# Fitting a nanobody to a fructose-specific IIB protein

How do you grip a surface that is partly greasy and partly polar? Our site mixes methionines and a tyrosine with charged side chains and exposed backbone. A binder has to cover the hydrophobic parts while compensating any polar group it cuts off from water.

The target is the fructose-specific IIB component of a phosphotransferase system (PTS) from the Terrabacteria group.

Here is its sequence: MTKKIVAVTACIAGIAHTYMAAENLKKYAKKEGYSIKVETQGAMGLENRLSQSDIDDADVVIFAVDTTVQEADRFEGKKVYKVGTSAVVKDGKAAIDNAVAQVE

And here is our starting nanobody: QVQLQESGGGLVQAGGSLRLSCTTSGFTGPFSFNSWFRQAPGEEREFVGAIAWRSDKTDYADSVKGRFTISRDNAKNTFYLQMNSLKTEDTAVYYCAKMEIRRRGGQYELYFYWGQGTQVTVSS

Modelled complex:
């Protein structure tokens, strides 16, 4: 069974780390055979917004964040793996592996 | 056609300072960041820092915070990397880059435009 991951990225400045973290999560989820959807909350606003069905269907929820997640009530009741954006930029594989391990 | 050209690389003693410049042309769109990356021999290119094109917001790698500063002069289409308190581990080819956020098929994509690189060598 393919695990379904949803993630939100948001750094304090809302520029490089937000978007690089998103790219790294997508890269390593794909390499590991997971499906992933990533919402970014950066300088361009909230993009790739996760639907409630995306969130409800997800096996794994990742907050790759250094600041408050907008519209966080969508995730009420979900177990969330939280990690800083710098760690994800450095090691996207570890971020994915740790998030999946948390829910197993 | 997007172009970036670095200058200001060279040899410097540990503890010293160096200022790199990047002159840019041919850019469109408001959603980009002026940035610096570096690559030491046998290693992957790593992020150094970025500055938003319309604000003072900056973003740095942990390894350079407090030592490196990015600034820009929009009238000259130029941005800078001021490197202070240099260490031998800062030795690398430094690349300026424009990081552009593009919407493609309802998805966000990060696209890079790269300069040619300038060598910075920090001697002990």
């Amino acid at each position: 069974m393919t695990k379904k991951i949803v993630a939100v990225t948001a750094c304090i400045a809302g520029i490089a780390h937000t978007y690089m973290a998103a790219e790294n999560l997508k890269k390593y989820a794909k390499k590991e055979g997971y499906s992933i959807k990533v919402e970014t909350q950066g300088a361009m606003g909230l993009e790739n917004r996760l639907s409630q069905s995306d969130i409800d269907d997800a096996d794994v929820v990742i907050f790759a964040v250094d600041t408050t997640v907008q519209e966080a009530d969508r995730f009420e009741g979900k177990k969330v793996y939280k990690v800083g954006t710098s760690a994800v930029v450095k090691d996207g594989k570890a971020a994915i592996d740790n998030a999946v391990a948390q829910v197993e | 056609q997007v172009q970036l050209q670095e200058s200001g690389g060279g040899l410097v003693q540990a503890g010293g300072s160096l200022r790199l410049s990047c002159t840019t042309s041919g850019f469109t769109g408001p959603f980009s960041f002026n940035s610096w990356f570096r690559q030491a021999p046998g290693e992957e290119r790593e992020f150094v820092g970025a500055i938003a094109w319309r604000s003072d917001k900056t973003d740095y790698a942990d390894s350079v915070k407090g030592r490196f500063t990015i600034s820009r002069d929009n009238a000259k289409n130029t941005f800078y990397l001021q490197m202070n308190s240099l260490k031998t581990e800062d030795t690398a080819v430094y690349y300026c880059a424009k990081m552009e956020i593009r919407r493609r098929g309802g998805q966000y994509e990060l696209y890079f435009y790269w300069g040619q690189g300038t060598q910075v060598t920090v001697s002990s």

Numbering runs sequentially along each chain, without an antibody scheme. Every structure and binding outcome here is computed rather than measured.

At the outset, the nanobody's CDR2 loop meets target residues Ile15 to His17, CDR1 touches target Ile15, Tyr19 and Met44, and CDR3 spreads around target Tyr19, Met20 and Glu47. We compare each design with the best so far, which we call the baseline.

## 1. Tyr108→Val

We make one swap in the binder, Tyr108→Val, and the outcome is an improvement in predicted binding. This CDR3 tyrosine lies against target Tyr19, Met44 and Glu47. Valine keeps those partners and adds target Thr40, while binder Phe31 picks up target Ala43. A compact, branched side chain seems to nestle here better than a long ring. Val108 joins the baseline.

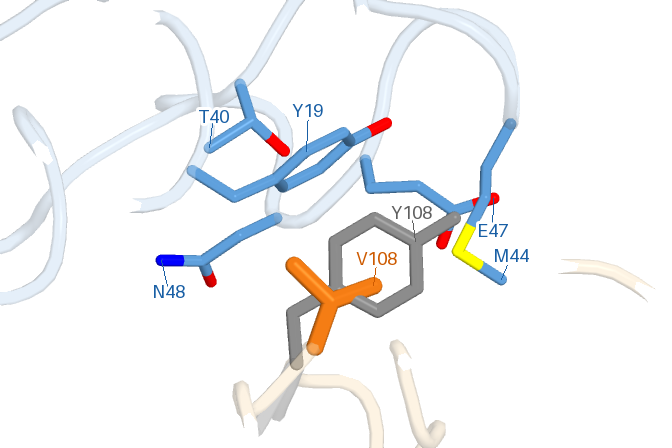
Tyr108→Val beside target Tyr19, Thr40, Met44 and Glu47, with the old side chain gray, the new one orange and target residues blue. Only one of the repeated predictions is pictured each time, with dashes for its possible hydrogen bonds; the text goes by what most predictions agree on, which may be fewer bonds.

## 2. Met99→Ile

After Met99→Ile, modelled binding deteriorates. From CDR3, methionine reaches target Ala16 and Met20, whereas isoleucine finds no lasting partner. Binder Ala52 gains target Ile15, but binder Phe31 loses target Ala43. The helix probably lies beyond the reach of the shorter, branched chain, and methionine stays.

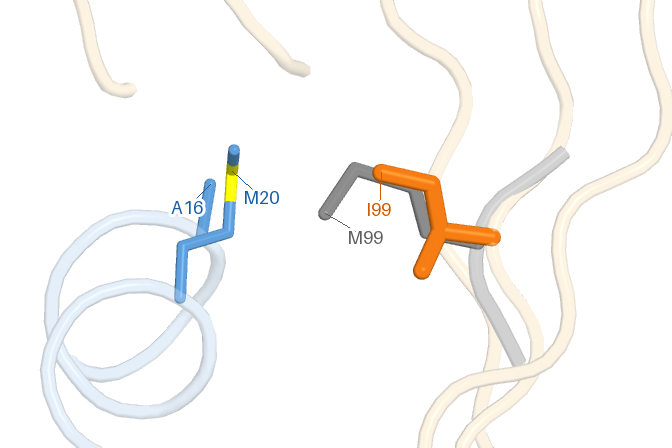
Met99→Ile with target Ala16 and Met20.

## 3. Lys57→Arg

Lys57→Arg leaves predicted binding essentially unchanged. The CDR2 lysine only grazes target Ala13 and Ile15. Arginine makes a hydrogen bond to the backbone of that alanine, while binder Phe31 lets go of target Ala43. A new bond need not bring a net gain, perhaps because water competes for it. The baseline stands.

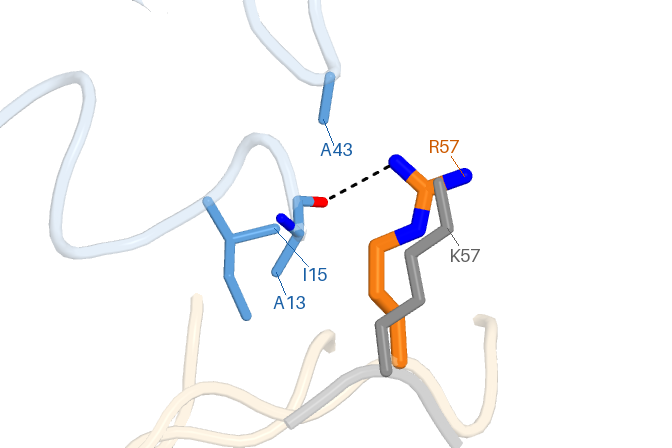
Lys57→Arg with target Ala13, Ile15 and Ala43.

## 4. Asp59→Glu and Ile101→Trp

For Asp59→Glu with Ile101→Trp, expected affinity goes down. In CDR2, Asp59 hydrogen-bonds to the backbone of target Ala16 and His17, and to the histidine's side chain. Glutamate keeps these bonds and adds the backbone of target Gly14 and Ile15, but no longer packs against the histidine.

In CDR3, tryptophan covers target Tyr19 and Met44 as isoleucine does, yet binder Val108 loses target Tyr19 and binder Met99 loses target Ala16. Extra bulk may displace the neighbours, though we cannot say which swap is responsible. Neither is kept.

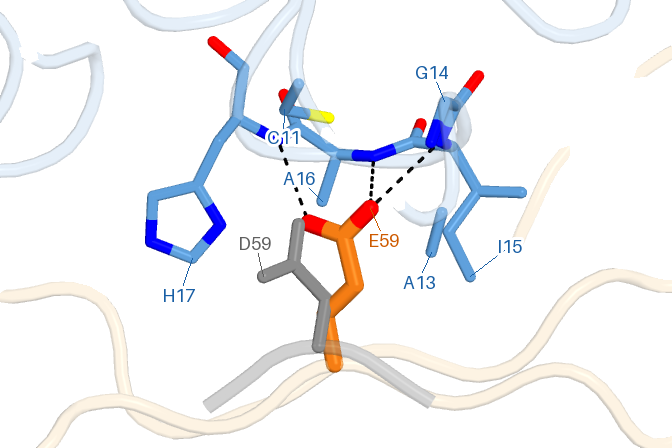
Asp59→Glu with target Cys11 and Ala13 through His17.

## 5. Thr58→Arg

Between the baseline and the Thr58→Arg design, neither is clearly the better predicted binder. Both side chains merely brush target Ala13 and Ile15, so this CDR2 position apparently has little use for added length or charge. Threonine remains.

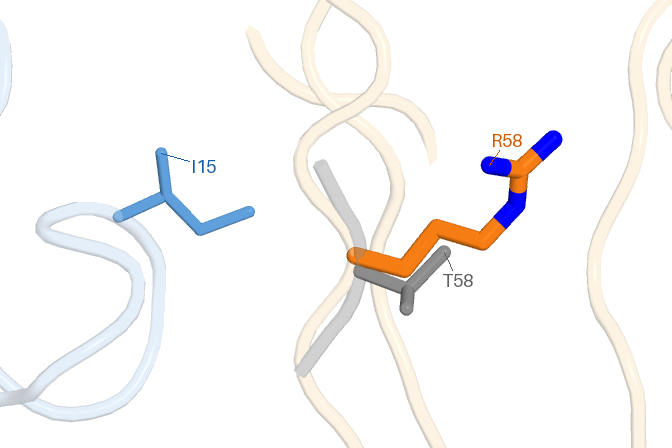
Thr58→Arg with target Ile15.

## 6. Lys57→Trp and Asp59→Met

Now the binder takes Lys57→Trp and Asp59→Met, and the outcome is a steep decline in predicted binding. The design cannot be placed reliably on the target, so we have no new contacts to read.

Consider what is removed, though. Binder Lys57 hardly engages, but Asp59 sits where a target helix begins, and there backbone NH groups typically need acceptors. Methionine is a poor substitute for a carboxylate. That is a plausible cause, although tryptophan may contribute. We keep the baseline.

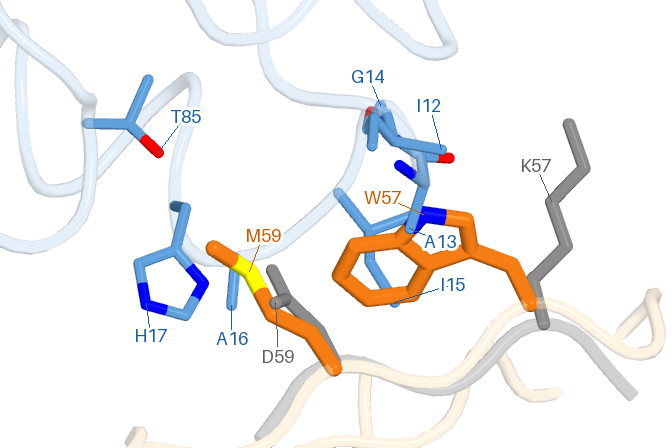
Asp59→Met and Lys57→Trp, laid onto the earlier design's pose, with target Ile12 through His17 and Thr85.

## 7. Lys57→Arg and Gln107→Gly

After Lys57→Arg and Gln107→Gly, computed binding improves. Arginine now rests on target Ile15, which lysine only skims. In CDR3, glycine is as marginal to target Asn48 as glutamine is.

Since arginine alone makes no real difference on this same baseline, glycine appears to matter, by itself or together with arginine. Its contacts do not say why; perhaps it lets the loop turn more easily. Both swaps carry forward.

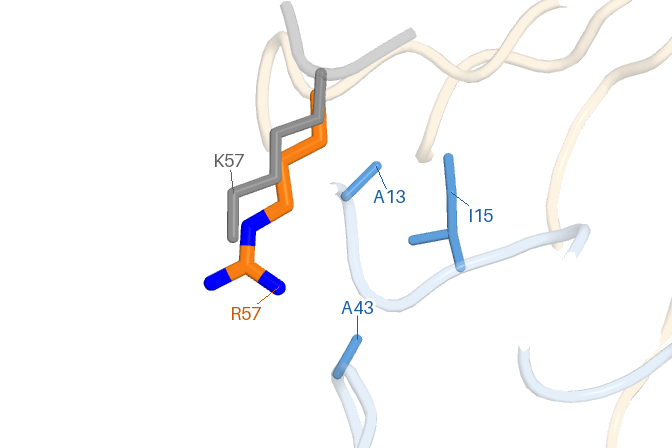
Lys57→Arg with target Ala13, Ile15 and Ala43.

## 8. Thr58→Met and Ile101→Phe

Thr58→Met with Ile101→Phe greatly weakens predicted binding. Binder position 58 stays on the fringe, and phenylalanine meets the same target Tyr19 and Met44 as isoleucine. The losses are nearby: binder Phe31 leaves target Met44, binder Leu110 leaves target Met20, and the backbone of binder Val108 loses a hydrogen bond to target Lys26. Crowding by the ring is a reasonable suspicion, though the swaps are not separated. Both are dropped.

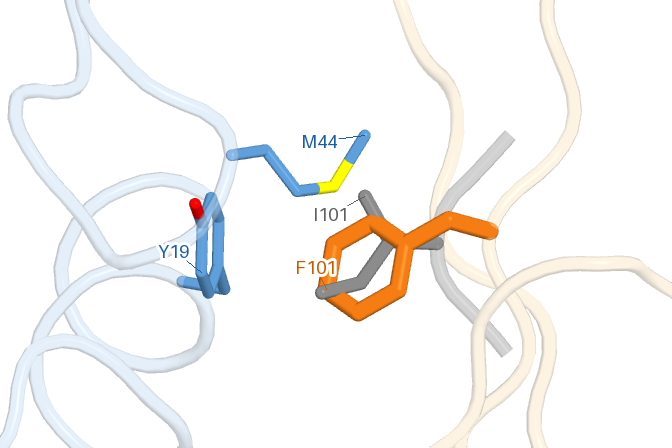
Ile101→Phe with target Tyr19 and Met44.

## 9. Ala50→Tyr and Ala52→Ile

For Ala50→Tyr with Ala52→Ile, expected affinity falls sharply. These CDR2 alanines lightly touch target Ile15, and the first also skims target Ala16. With the larger pair, no trustworthy arrangement of the complex emerges. Light contact need not mean spare room, and at least one position probably has to stay small. The alanines remain.

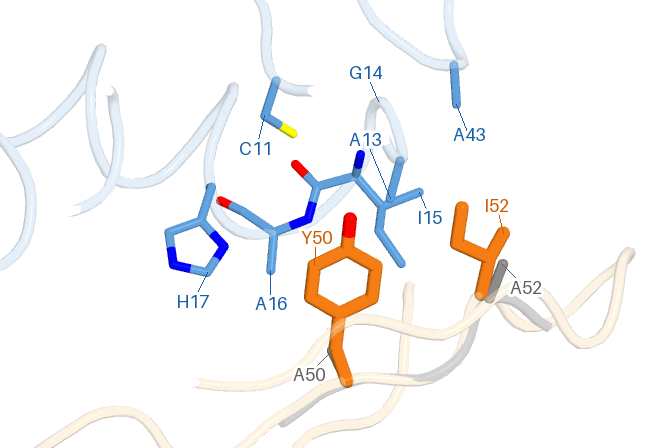
Ala50→Tyr and Ala52→Ile, laid onto the earlier design's pose, with target Ala13 through His17 and Ala43.

## 10. Asn34→Asp

Of the baseline and the Asn34→Asp design, the better predicted binder is the baseline, so it stays. Neither CDR1 residue holds a stable contact with the target, yet the backbone of binder Leu110 loses a hydrogen bond to target Glu23. Direct contacts do not explain this; the new charge may unsettle the binder's own loops.

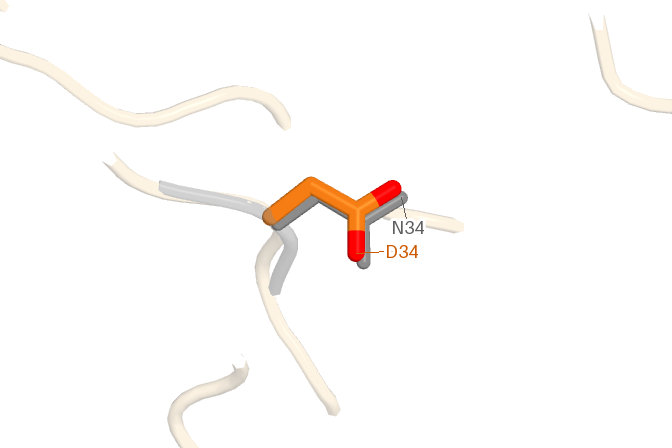
Asn34→Asp, with no target residue near enough to draw.

## 11. Thr58→Leu and Asp59→Thr

We swap Thr58→Leu and Asp59→Thr, and the result is a large decline in modelled binding. No dependable binding geometry is found. Binder Thr58 is peripheral and tolerates arginine, so suspicion falls on position 59, where a short, neutral threonine is unlikely to reproduce aspartate's bonds to target Ala16 and His17. Leucine is not cleared, however, and neither swap is kept.

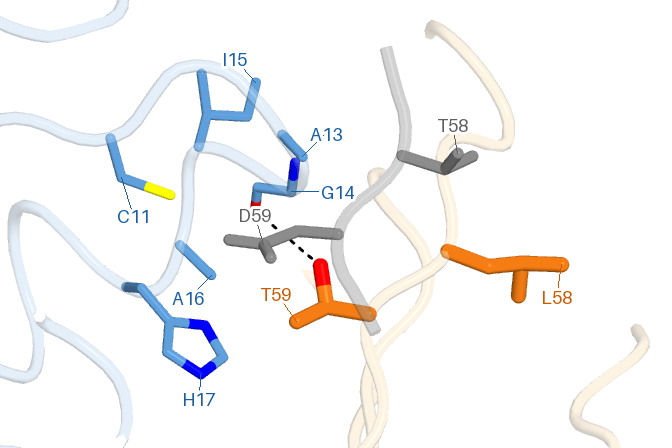
Asp59→Thr and Thr58→Leu with target Cys11 and Ala13 through His17.

## 12. Ile101→Val and Phe112→Tyr

After Ile101→Val and Phe112→Tyr, predicted binding improves. Both sit in CDR3. Valine retains target Tyr19 and Met44 with one carbon fewer. Phenylalanine has no regular target partner, but tyrosine hydrogen-bonds to target Glu23, presumably through its added hydroxyl.

Around them, binder Val108 gains target Thr40 and binder Glu109 forms a salt bridge with target Lys26, while binder Leu110 gives up its backbone bond to target Glu23. The loop seems to settle into a better fit. The credit belongs to the pair, and both enter the baseline.

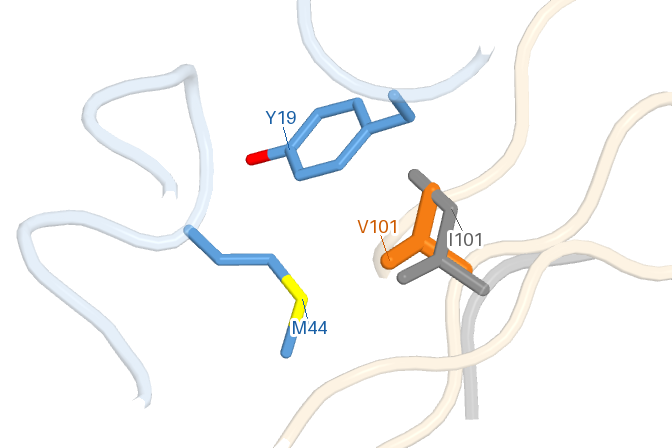
Ile101→Val with target Tyr19 and Met44.

## 13. Arg57→Ile and Val108→Tyr

Arg57→Ile with Val108→Tyr severely weakens computed binding. In this baseline, arginine hydrogen-bonds to the backbone of target Ala13; isoleucine offers only packing against that residue and target Ile15. Tyrosine keeps the backbone bond to target Lys26 but loses valine's hold on target Tyr19, Thr40, Met44 and Glu47.

Binder Arg103 also stops packing against target Glu47, and binder Glu109 loses its salt bridge. This agrees with our first design's preference for valine, though isoleucine may add to the cost. The baseline holds.

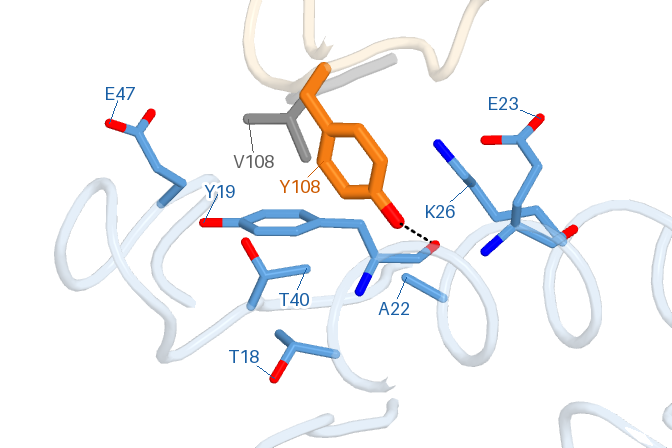
Val108→Tyr with target Tyr19, Glu23, Lys26, Thr40 and Glu47.

## 14. Arg57→His and Leu110→Lys

For Arg57→His with Leu110→Lys, expected affinity drops a long way, and the binder's placement becomes too uncertain to interpret. In the baseline, this CDR3 leucine lies on target Tyr19 and Met20, where burying lysine's charge would probably be costly. Histidine may also be too short for arginine's bond to target Ala13. We retain neither.

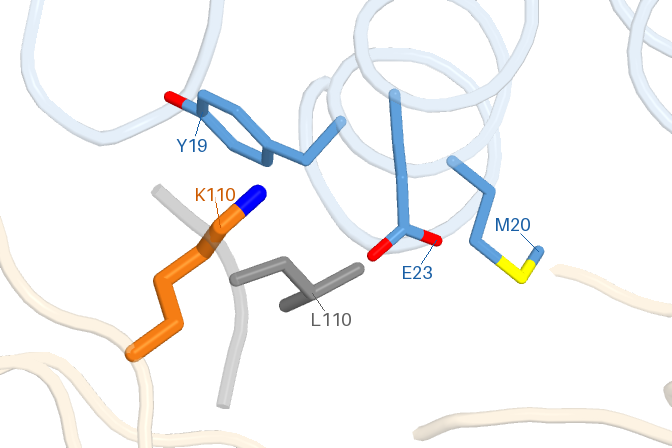
Leu110→Lys, laid onto the earlier design's pose, with target Tyr19, Met20 and Glu23.

## 15. Gly106→Thr

Between the baseline and the Gly106→Thr design, predicted binding favors neither. This CDR3 glycine scarcely meets target Asn48. Threonine hydrogen-bonds to it, but the salt bridge from binder Glu109 to target Lys26 disappears. Gain and loss may roughly cancel, and glycine stays.

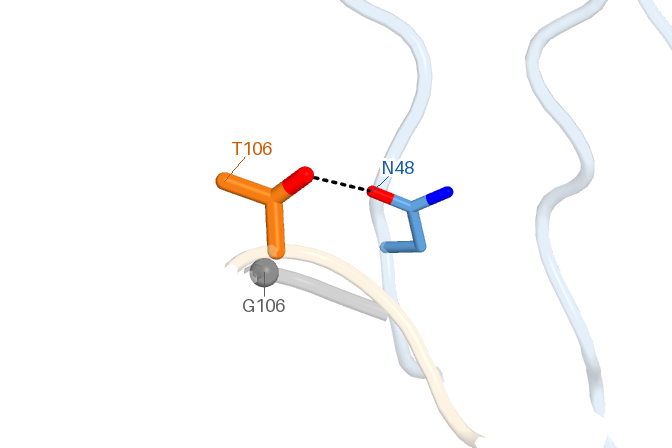
Gly106→Thr with target Asn48.

## 16. Arg103→Ala and Val108→Tyr

The binder receives Arg103→Ala and Val108→Tyr, and the outcome is a major decline in predicted binding. The CDR3 arginine lies along target Met44 and Glu47 and forms a salt bridge with the glutamate; alanine sustains none of this. Of valine's partners, tyrosine keeps only target Glu47, and binder Glu109 again parts from target Lys26. Both swaps shed contacts, so both may contribute. Neither goes forward.

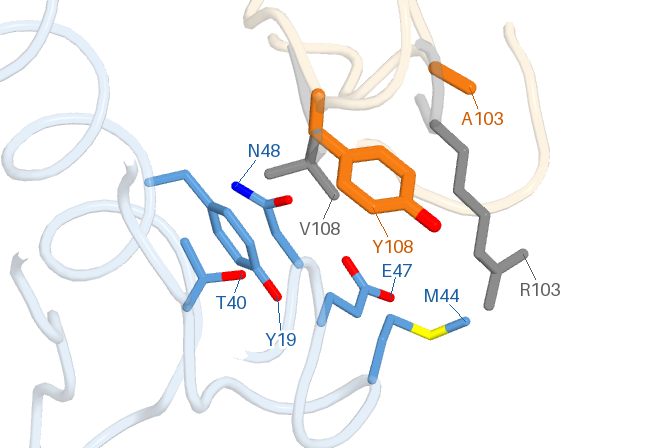
Val108→Tyr and Arg103→Ala with target Tyr19, Thr40, Met44, Glu47 and Asn48.

## 17. Val108→His

After Val108→His, modelled binding deteriorates. Histidine preserves the backbone bond to target Lys26 and the contact with target Glu47, but loses target Tyr19, Thr40 and Met44. Binder Arg103 stops packing against target Met44 and Glu47, and binder Glu109 loses its salt bridge. Like tyrosine, this flat, more polar side chain appears to suit the patch less well than valine, which we keep.

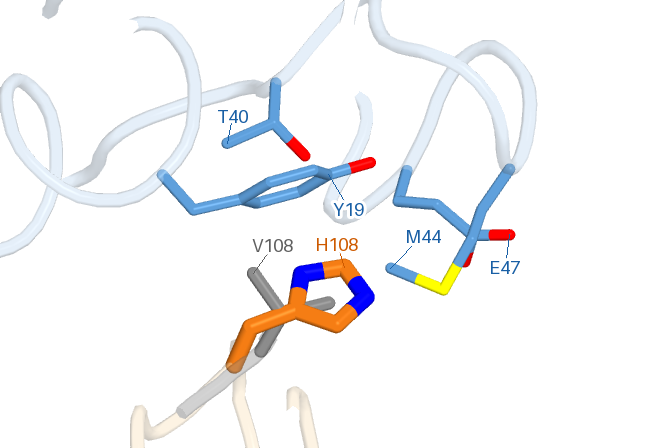
Val108→His with target Tyr19, Thr40, Met44 and Glu47.

## What this target wants

The best overall is design 12, which carries Lys57→Arg, Ile101→Val, Gln107→Gly, Tyr108→Val and Phe112→Tyr. It is predicted to bind far better than the starting nanobody, and its interface is modelled with confidence.

Here is its sequence: QVQLQESGGGLVQAGGSLRLSCTTSGFTGPFSFNSWFRQAPGEEREFVGAIAWRSDRTDYADSVKGRFTISRDNAKNTFYLQMNSLKTEDTAVYYCAKMEVRRRGGGVELYYYWGQGTQVTVSS

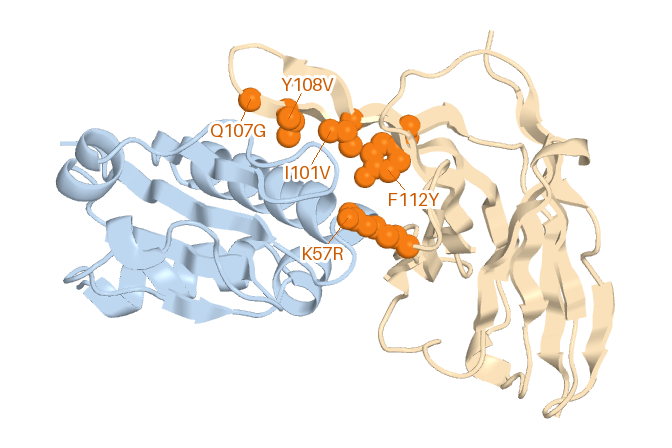
The whole final complex, with the target pale blue, the binder pale orange and side chains that differ from the start as orange spheres.

So what should you take away? At the start of the target helix, the predictions favor aspartate at binder position 59, bonded to target Ala16 and His17. Every design replacing it fares worse, although each carries a second swap.

Across the middle, they favor hydrophobic side chains of well-matched size. Binder Phe31, Phe33 and framework Phe47 provide aromatic cover, though none is varied here. Binder position 99 wants methionine's reach, Leu110 covers target Tyr19 and Met20, and compact valines suit binder position 108 and, less certainly, 101, against target Tyr19 and Met44.

Around that core, the favored design pairs binder Arg103 with target Glu47, binder Glu109 with target Lys26, binder Tyr112 with target Glu23, and binder Arg57 with the backbone of target Ala13. Glycine at binder position 107 seems to help indirectly.

In the binder, the predictions argue against tyrosine or histidine at 108, isoleucine at 99 and aspartate at 34. Paired swaps also warn against rings at 101, bulk at 50 and 52, lysine at 110 and trimming Arg103. Above all, they favor side chains that fit while leaving their neighbours' contacts in place.